# Changing an antibody against an Acinetobacter DUF1311 protein

The starting design is an antibody Fv that sits against the helices of its target, a DUF1311 domain-containing protein from Acinetobacter, or possibly one domain of it. All structures and binding effects here come from computation, not laboratory measurement.

Target sequence: MKKFLISFLVSCPIIAYADYSTYFNKCSDESTGITSEILDCIGLEIDYQDDRLNKAYKKLQQQLTKSEKLKLRDEQRAWIKTRDRNVNQIYKTQDGTRADINGRSLYLELTMKQANKLERRIK

Starting design: VH: QVQLQQSGAELMKPGASVKISCKATGYTFTSYAIEWVKQRPGHGLEWIGEISPRYDETNYNEKFKGKATFTADTSSNTAYMQLSSLTSEDSAVYYCARGEGYPPIGLHYWGQGTSVTVSS VL: DIKMTQSPSSMYASLGERVTITCKASQDIKDDLSWFQQKPGKSPKTLIYRADLLLDGVPSRFSGSGSGQDYSLTISSLEYEDMGIYYCLQDRNLPWTFGSGTKLEIK

The predicted pose of the binder on its target:
Amino acid sequence: MKKFLISFLVSCPIIAYADYSTYFNKCSDESTGITSEILDCIGLEIDYQDDRLNKAYKKLQQQLTKSEKLKLRDEQRAWIKTRDRNVNQIYKTQDGTRADINGRSLYLELTMKQANKLERRIK
Amino acid sequence: QVQLQQSGAELMKPGASVKISCKATGYTFTSYAIEWVKQRPGHGLEWIGEISPRYDETNYNEKFKGKATFTADTSSNTAYMQLSSLTSEDSAVYYCARGEGYPPIGLHYWGQGTSVTVSS
Amino acid sequence: DIKMTQSPSSMYASLGERVTITCKASQDIKDDLSWFQQKPGKSPKTLIYRADLLLDGVPSRFSGSGSGQDYSLTISSLEYEDMGIYYCLQDRNLPWTFGSGTKLEIK
Repeated sequence: MKKFLISFLVSCPIIAYADYSTYFNKCSDESTGITSEILDCIGLEIDYQDDRLNKAYKKLQQQLTKSEKLKLRDEQRAWIKTRDRNVNQIYKTQDGTRADINGRSLYLELTMKQANKLERRIK
Repeated sequence: QVQLQQSGAELMKPGASVKISCKATGYTFTSYAIEWVKQRPGHGLEWIGEISPRYDETNYNEKFKGKATFTADTSSNTAYMQLSSLTSEDSAVYYCARGEGYPPIGLHYWGQGTSVTVSS
Repeated sequence: DIKMTQSPSSMYASLGERVTITCKASQDIKDDLSWFQQKPGKSPKTLIYRADLLLDGVPSRFSGSGSGQDYSLTISSLEYEDMGIYYCLQDRNLPWTFGSGTKLEIK
């Protein structure tokens, strides 16, 4: 009981509350509803989350055996294909400003969640 | 708007060295590898190798070890390939390209190419 | 090294014709295959990656198929703008290797 509660508080899965950067949250909150401002916020956060994911992948690779590295490589490449397919489906089924916002938002969300997943695997 | 802008054409003498630049814009340079590709007239496409700029990690096609050297400058978002000891077989168009994701998948974005001509 | 055997090396086809170009890998590449189009004097343009995913802006008449060692690029109805040289690439193993190309000409 005490050991479990202390481990939960110290190792805090709440690090995942930094799912998006502080900048992105502020940028989104200060947006006046103009599409270009919203897309700029999303675009900058995509760059941040792509970099975060790639760092996590590289760091995890360095901890793995040769066979585990190949498995992670295949898993990550399969995930990229699935992400791109899901985002492309939005662009095929929606139009205009809504498609732009929803497509980029999905890309961002999927990338952020994958970065969290890989970071949790790093020892 | 990912763009890869390469340096201009080069006319070189045998035995010289040449350095080709590839300036990246529209994305986070350190997040993606840069691939280098050779194309000779009448000889399809050859993968020379790649550089991962964040870690300065390189992978070379064995055929080009000793011929090509990759570097990257993260302050200018520019990748470089140096070709040494030039011969007529090095006369080609050289491309930089970037795939999608990390580890890289495919070659989604291409530079415009840099023609290198080695004359006797 | 994984050898990519591309065929045919060249072909003539008529407007509106269905065109198929094939690549065979020397071993299973698990769908790690891209297709490129190159027009004279231009950089290659990526059409398809991961065997069957079209890039944005590529006409829907292009499709990729296959698995394992055997892959195909299909143009469902040939247009004048489709003339050029087509290449496949495997990105399964280093070194990455290209097929030798298929020159597509219109009668």

Numbering is sequential along each chain. Binder residues are marked heavy or light, and unmarked residues are the target's. Heavy CDR-H1 and CDR-H2 meet the stretch from D50 to K58, while CDR-H3 reaches across Y57, R77 and I80. The light chain faces a largely basic surface formed by R73, R77, K81 and R85.

Each variant is built on and compared with the best design so far, called the reference.

## Heavy P103E + heavy P104N

In CDR-H3, heavy P103 rests against Y57, R73, Q76 and R77, and heavy P104 makes a backbone hydrogen bond to R77. Is replacing both a gain, a loss or a wash?

A large predicted gain, and this variant becomes the reference. Heavy E103 lies against Y57 and R73, while heavy N104 only grazes R77. An acid may suit these basic surroundings, or removing the prolines may relax the loop. Neither change can be credited alone.

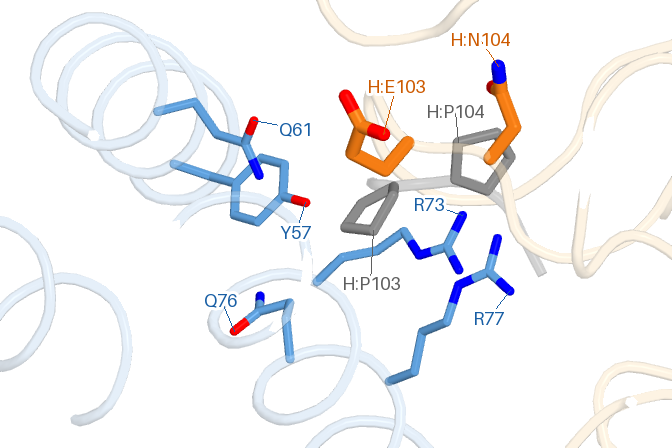
Heavy P103E + heavy P104N near Y57, R73 and R77, with old side chains gray, new ones orange and target residues blue. Here and below, any dashes link polar atoms that lie close in one sampled model; the text goes by what most predictions agree on, which may be fewer bonds.

## Heavy S31N

Heavy S31, in CDR-H1, hydrogen-bonds to D51 and makes a backbone hydrogen bond to N54. What does asparagine do to binding?

The predicted effect is unfavourable. Heavy N31 keeps the D51 bond and presses against D51 and N54, but the backbone bond disappears. The larger side chain may hold the loop away from the helix.

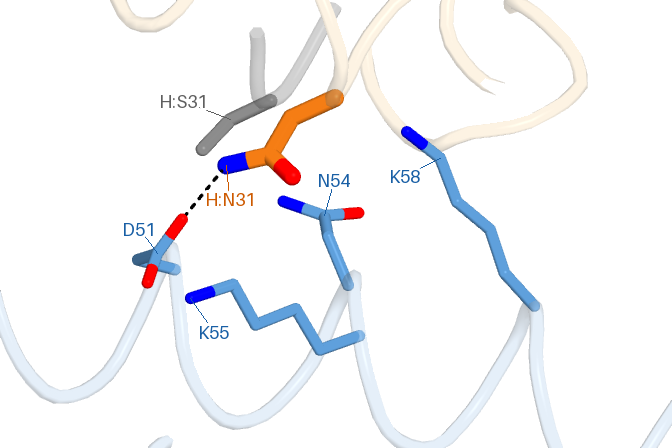
Heavy S31N beside D51, N54, K55 and K58.

## Heavy R54A + light D32P

Heavy R54, in CDR-H2, forms a salt bridge with D51 and leans on K55. Light D32, in CDR-L1, forms one with R77. Which binds more tightly, variant or reference?

The reference is predicted to, by far. The variant cannot be placed reliably on the target. Losing a salt bridge on each chain is a plausible cause, though proline could also distort CDR-L1.

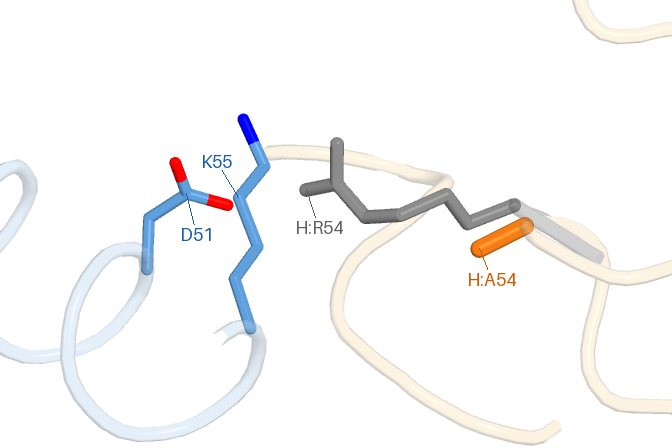
Heavy R54A with D51 and K55.

## Light L53V + light R92L

Light L53, in CDR-L2, lies against K81 and R85. Light R92, in CDR-L3, has a salt bridge with D74 and a backbone hydrogen bond to R73. Does this pair damage binding?

It does, severely, in the prediction, leaving no dependable model of the complex. Valine has less reach and leucine cannot pair with D74, so either change could be responsible.

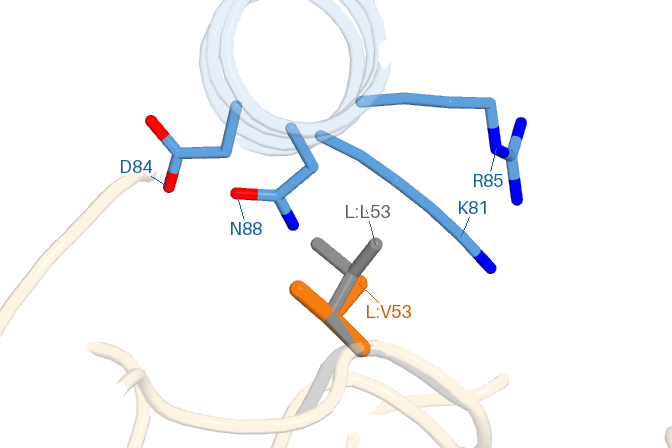
Light L53V near K81 and R85, with the variant laid onto the earlier design's pose.

## Light D32Q + light L53Y

Light D32 pairs with R77, and light L53 touches K81 and R85. Is binding preserved with glutamine and tyrosine in their places?

No, predicted binding is greatly reduced, and the antibody's position becomes uncertain. Glutamine gives up the charge that complements R77, and tyrosine may be too bulky, but their effects cannot be separated.

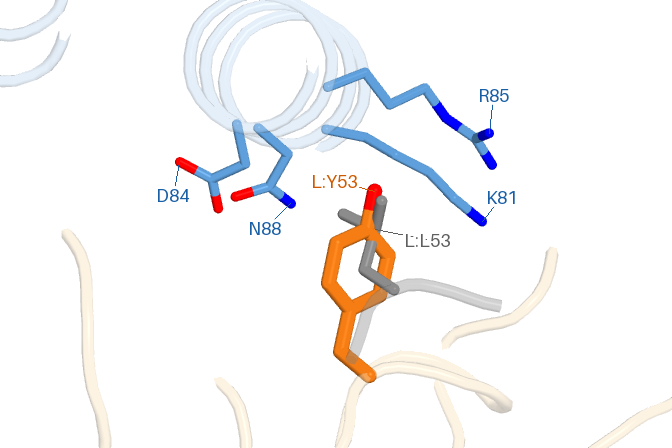
Light L53Y among K81, D84, R85 and N88.

## Heavy S31K + light L53Y

Here lysine replaces the serine that bonds to D51 and N54, and tyrosine again replaces the leucine against K81 and R85. Good idea or bad idea for binding?

Bad, by the prediction: binding drops steeply, with no trustworthy arrangement on the target. Both variants containing light L53Y fare poorly, which casts suspicion on it, but each carries another potentially harmful change.

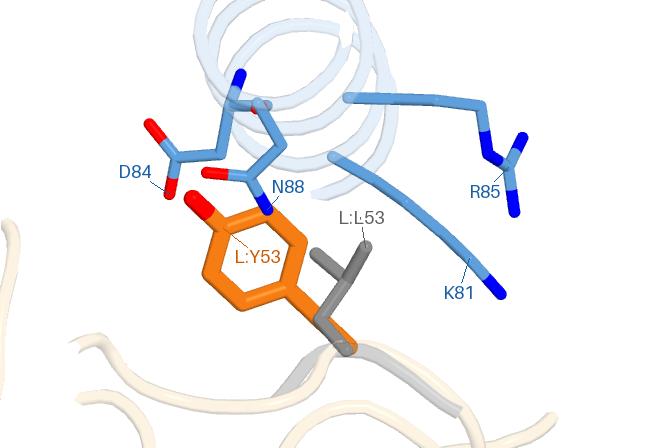
Light L53Y near K81 and R85, with the variant superimposed on the earlier design's pose.

## Heavy T28D

Heavy T28, in CDR-H1, just brushes D47 and D51. Is aspartate here a gain, a loss or a wash?

A predicted loss. Heavy D28 sits against D51, bringing two negative charges together. Repulsion is the likely reason, so even a marginal contact can be sensitive to charge.

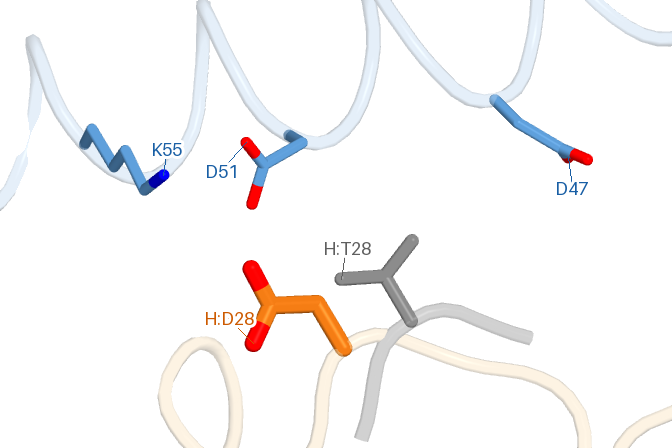
Heavy T28D beside D47, D51 and K55.

## Heavy Y102Q

In the reference, heavy Y102 of CDR-H3 rests on N54 and K58. How does glutamine affect binding?

Favourably: predicted binding improves, and this variant becomes the reference. Heavy Q102 nestles against L53, N54 and Y57 and hydrogen-bonds to N54 and Q76. Heavy Y32 also recovers a bond to D50 that was lost when the prolines were replaced. A slim, flexible amide appears to reach polar partners that the ring does not.

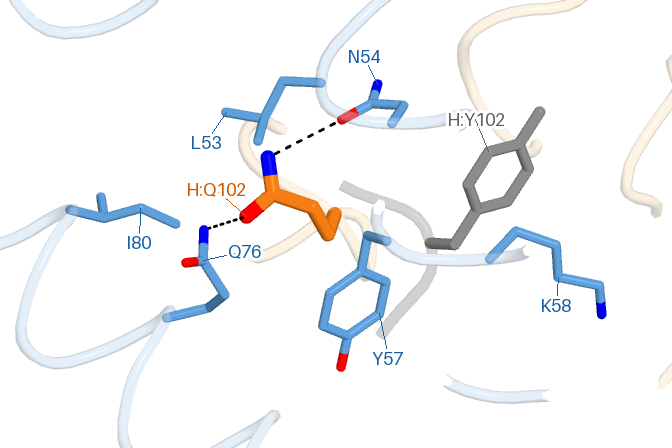
Heavy Y102Q among L53, N54, Y57 and Q76.

## Heavy S31Y

Heavy S31 still touches D51 and bonds to both D51 and N54. Which binds more tightly, the tyrosine variant or the reference?

The reference, by a wide predicted margin. Heavy Y31 bonds to D51 and spreads over D51, N54 and K55, but, like asparagine, loses the backbone bond. Heavy Y32 also lets go of D50, and heavy R54 no longer rests on K55. The position seems to need a small side chain.

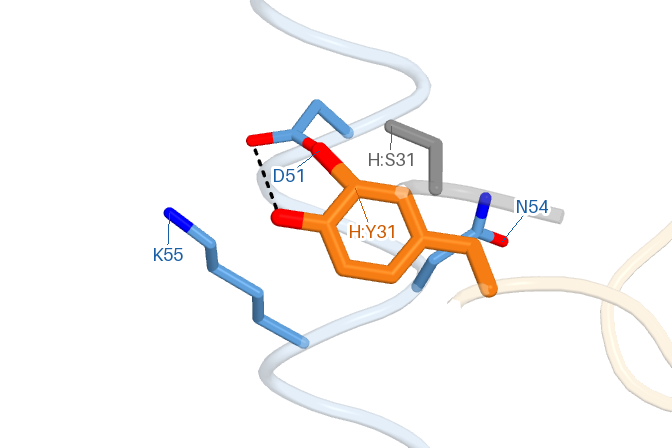
Heavy S31Y with D51, N54 and K55.

## Light Y49G

Light Y49 is a framework residue that hydrogen-bonds to D84. Does glycine damage binding?

It does, heavily, according to the prediction, and no convincing complex emerges. Glycine removes both the hydroxyl and a ring that may support the neighbouring loops.

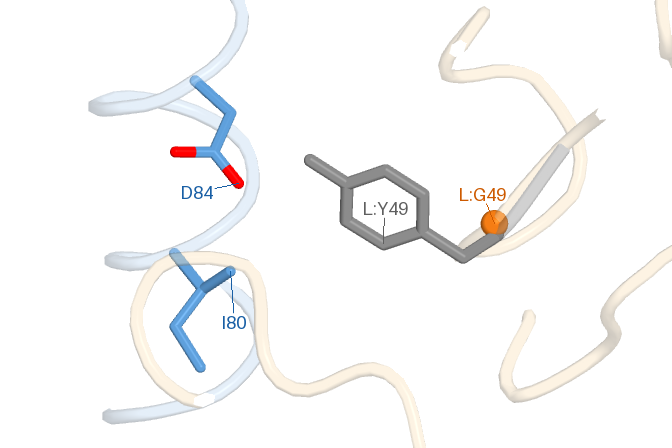
Light Y49G near I80 and D84, with the variant laid onto the earlier design's pose.

## Light Y49H

Histidine offers a smaller polar ring in place of the same D84-bonding tyrosine. Is binding preserved?

No, predicted binding is reduced, though less than with glycine. Light H49 touches D84 without bonding to it. Light R50 stops resting on R77, and light L54 gains a backbone bond to N88. A ring seems to do part of the job, with tyrosine's longer reach supplying the hydrogen bond.

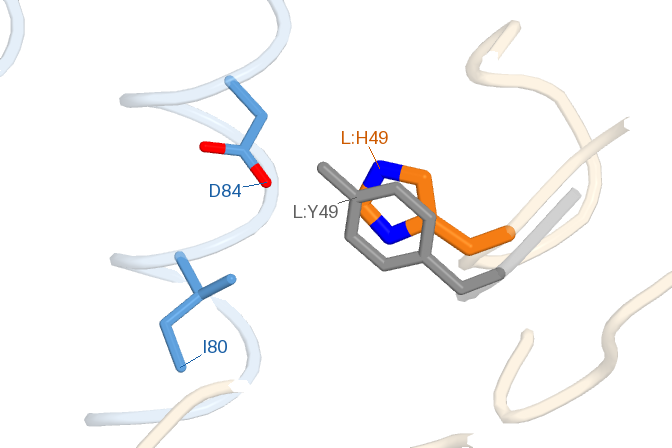
Light Y49H beside I80 and D84.

## Light D31G

Light D31, in CDR-L1, makes only glancing contact with K81. Is glycine a good idea or a bad one?

Neither, really. Predicted binding holds about steady, and the reference stays. Light G31 has no lasting contact with the target, suggesting that the aspartate contributes little in this design.

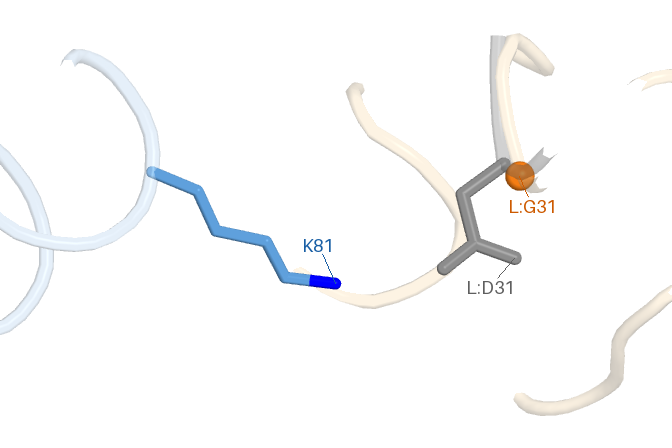
Light D31G near K81.

## Heavy R54G

Heavy R54 pairs with D51 while lying against the like-charged K55. Is removing its side chain a gain, a loss or a wash?

A predicted loss. Heavy G54 makes no stable contact, and hydrogen bonds from heavy Y32 to D50 and heavy E103 to Q61 also vanish. The salt bridge appears to outweigh any repulsion from K55.

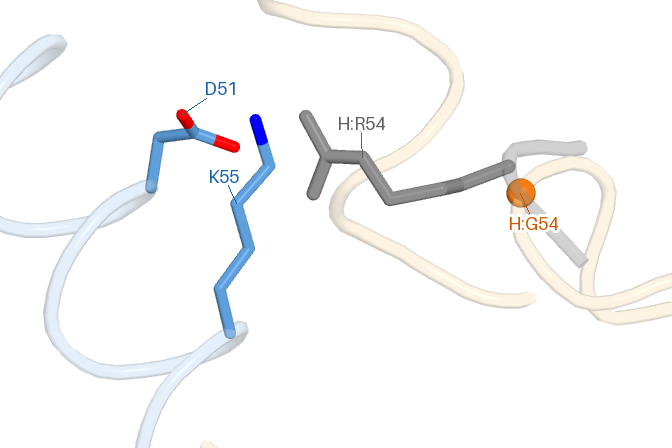
Heavy R54G with D51 and K55.

## Light R50E + light D52Y

In CDR-L2, light R50 rests on R77 and has a backbone hydrogen bond with K81. Light D52 forms salt bridges with K81 and R85. What does changing both do to binding?

The predicted effect is strongly unfavourable. Light E50 forms salt bridges with R77 and K81, but light Y52 finds no steady partner, and light L53 loses touch with R85. The new charge pairs apparently cannot replace what is lost, although neither change is tested alone.

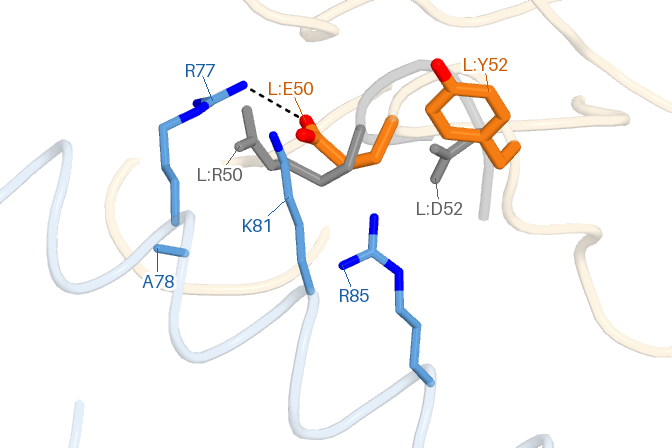
Light R50E + light D52Y facing R77, K81 and R85.

## Heavy Y32H + heavy H108F

Heavy Y32, in CDR-H1, hydrogen-bonds to D50, while heavy H108, in CDR-H3, has no regular target contact. Which binds more tightly, variant or reference?

The variant is predicted to, and it becomes the reference. Heavy H32 keeps the D50 bond, heavy F108 stays clear of the target, and heavy S31 loses its bond to D51. These contacts do not explain the gain, and either change could be behind it.

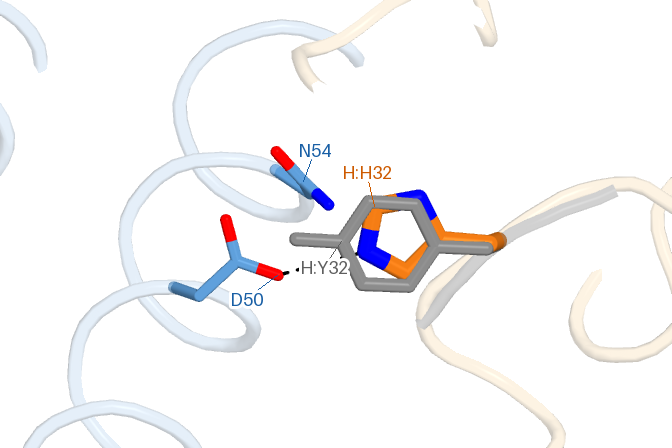
Heavy Y32H beside D50 and N54.

## What the target wants from a binder

The best design carries heavy Y32H + Y102Q + P103E + P104N + H108F. It is predicted to bind far better than the start, with a confidently modelled interface.

Final design: VH: QVQLQQSGAELMKPGASVKISCKATGYTFTSHAIEWVKQRPGHGLEWIGEISPRYDETNYNEKFKGKATFTADTSSNTAYMQLSSLTSEDSAVYYCARGEGQENIGLFYWGQGTSVTVSS VL: DIKMTQSPSSMYASLGERVTITCKASQDIKDDLSWFQQKPGKSPKTLIYRADLLLDGVPSRFSGSGSGQDYSLTISSLEYEDMGIYYCLQDRNLPWTFGSGTKLEIK

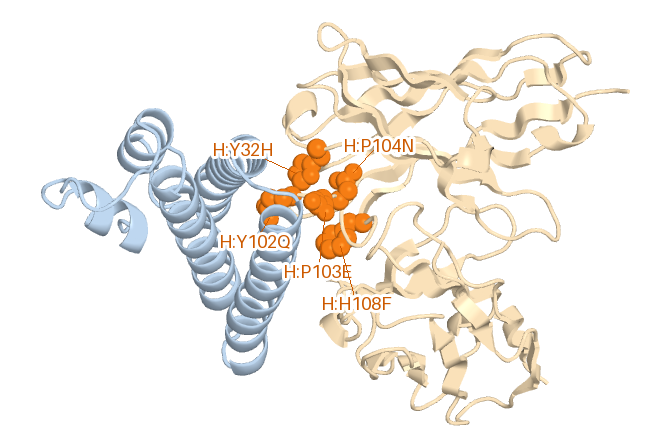
The final complex, with the target pale blue, the binder pale orange and side chains that differ from the start as orange spheres.

In CDR-H3, the predictions favor polar side chains that fit closely. Heavy Q102 bridges N54 and Q76. Heavy E103, introduced together with heavy N104, finishes with a hydrogen bond to Y57 and a salt bridge to R77.

Around D50, D51 and N54, they favor a small serine at heavy 31, a hydrogen-bonding ring at heavy 32 and arginine at heavy 54. On the light chain, they favor tyrosine at 49 for D84. They also support keeping the acids light D32 for R77 and light D52 for K81 and R85, along with light R50, L53 and R92, although these five are only changed in pairs.

The changes to avoid, by these predictions, are added bulk at heavy 31, an acid at heavy 28 beside D51, a shorter side chain at light 49, and the removal of established salt bridges.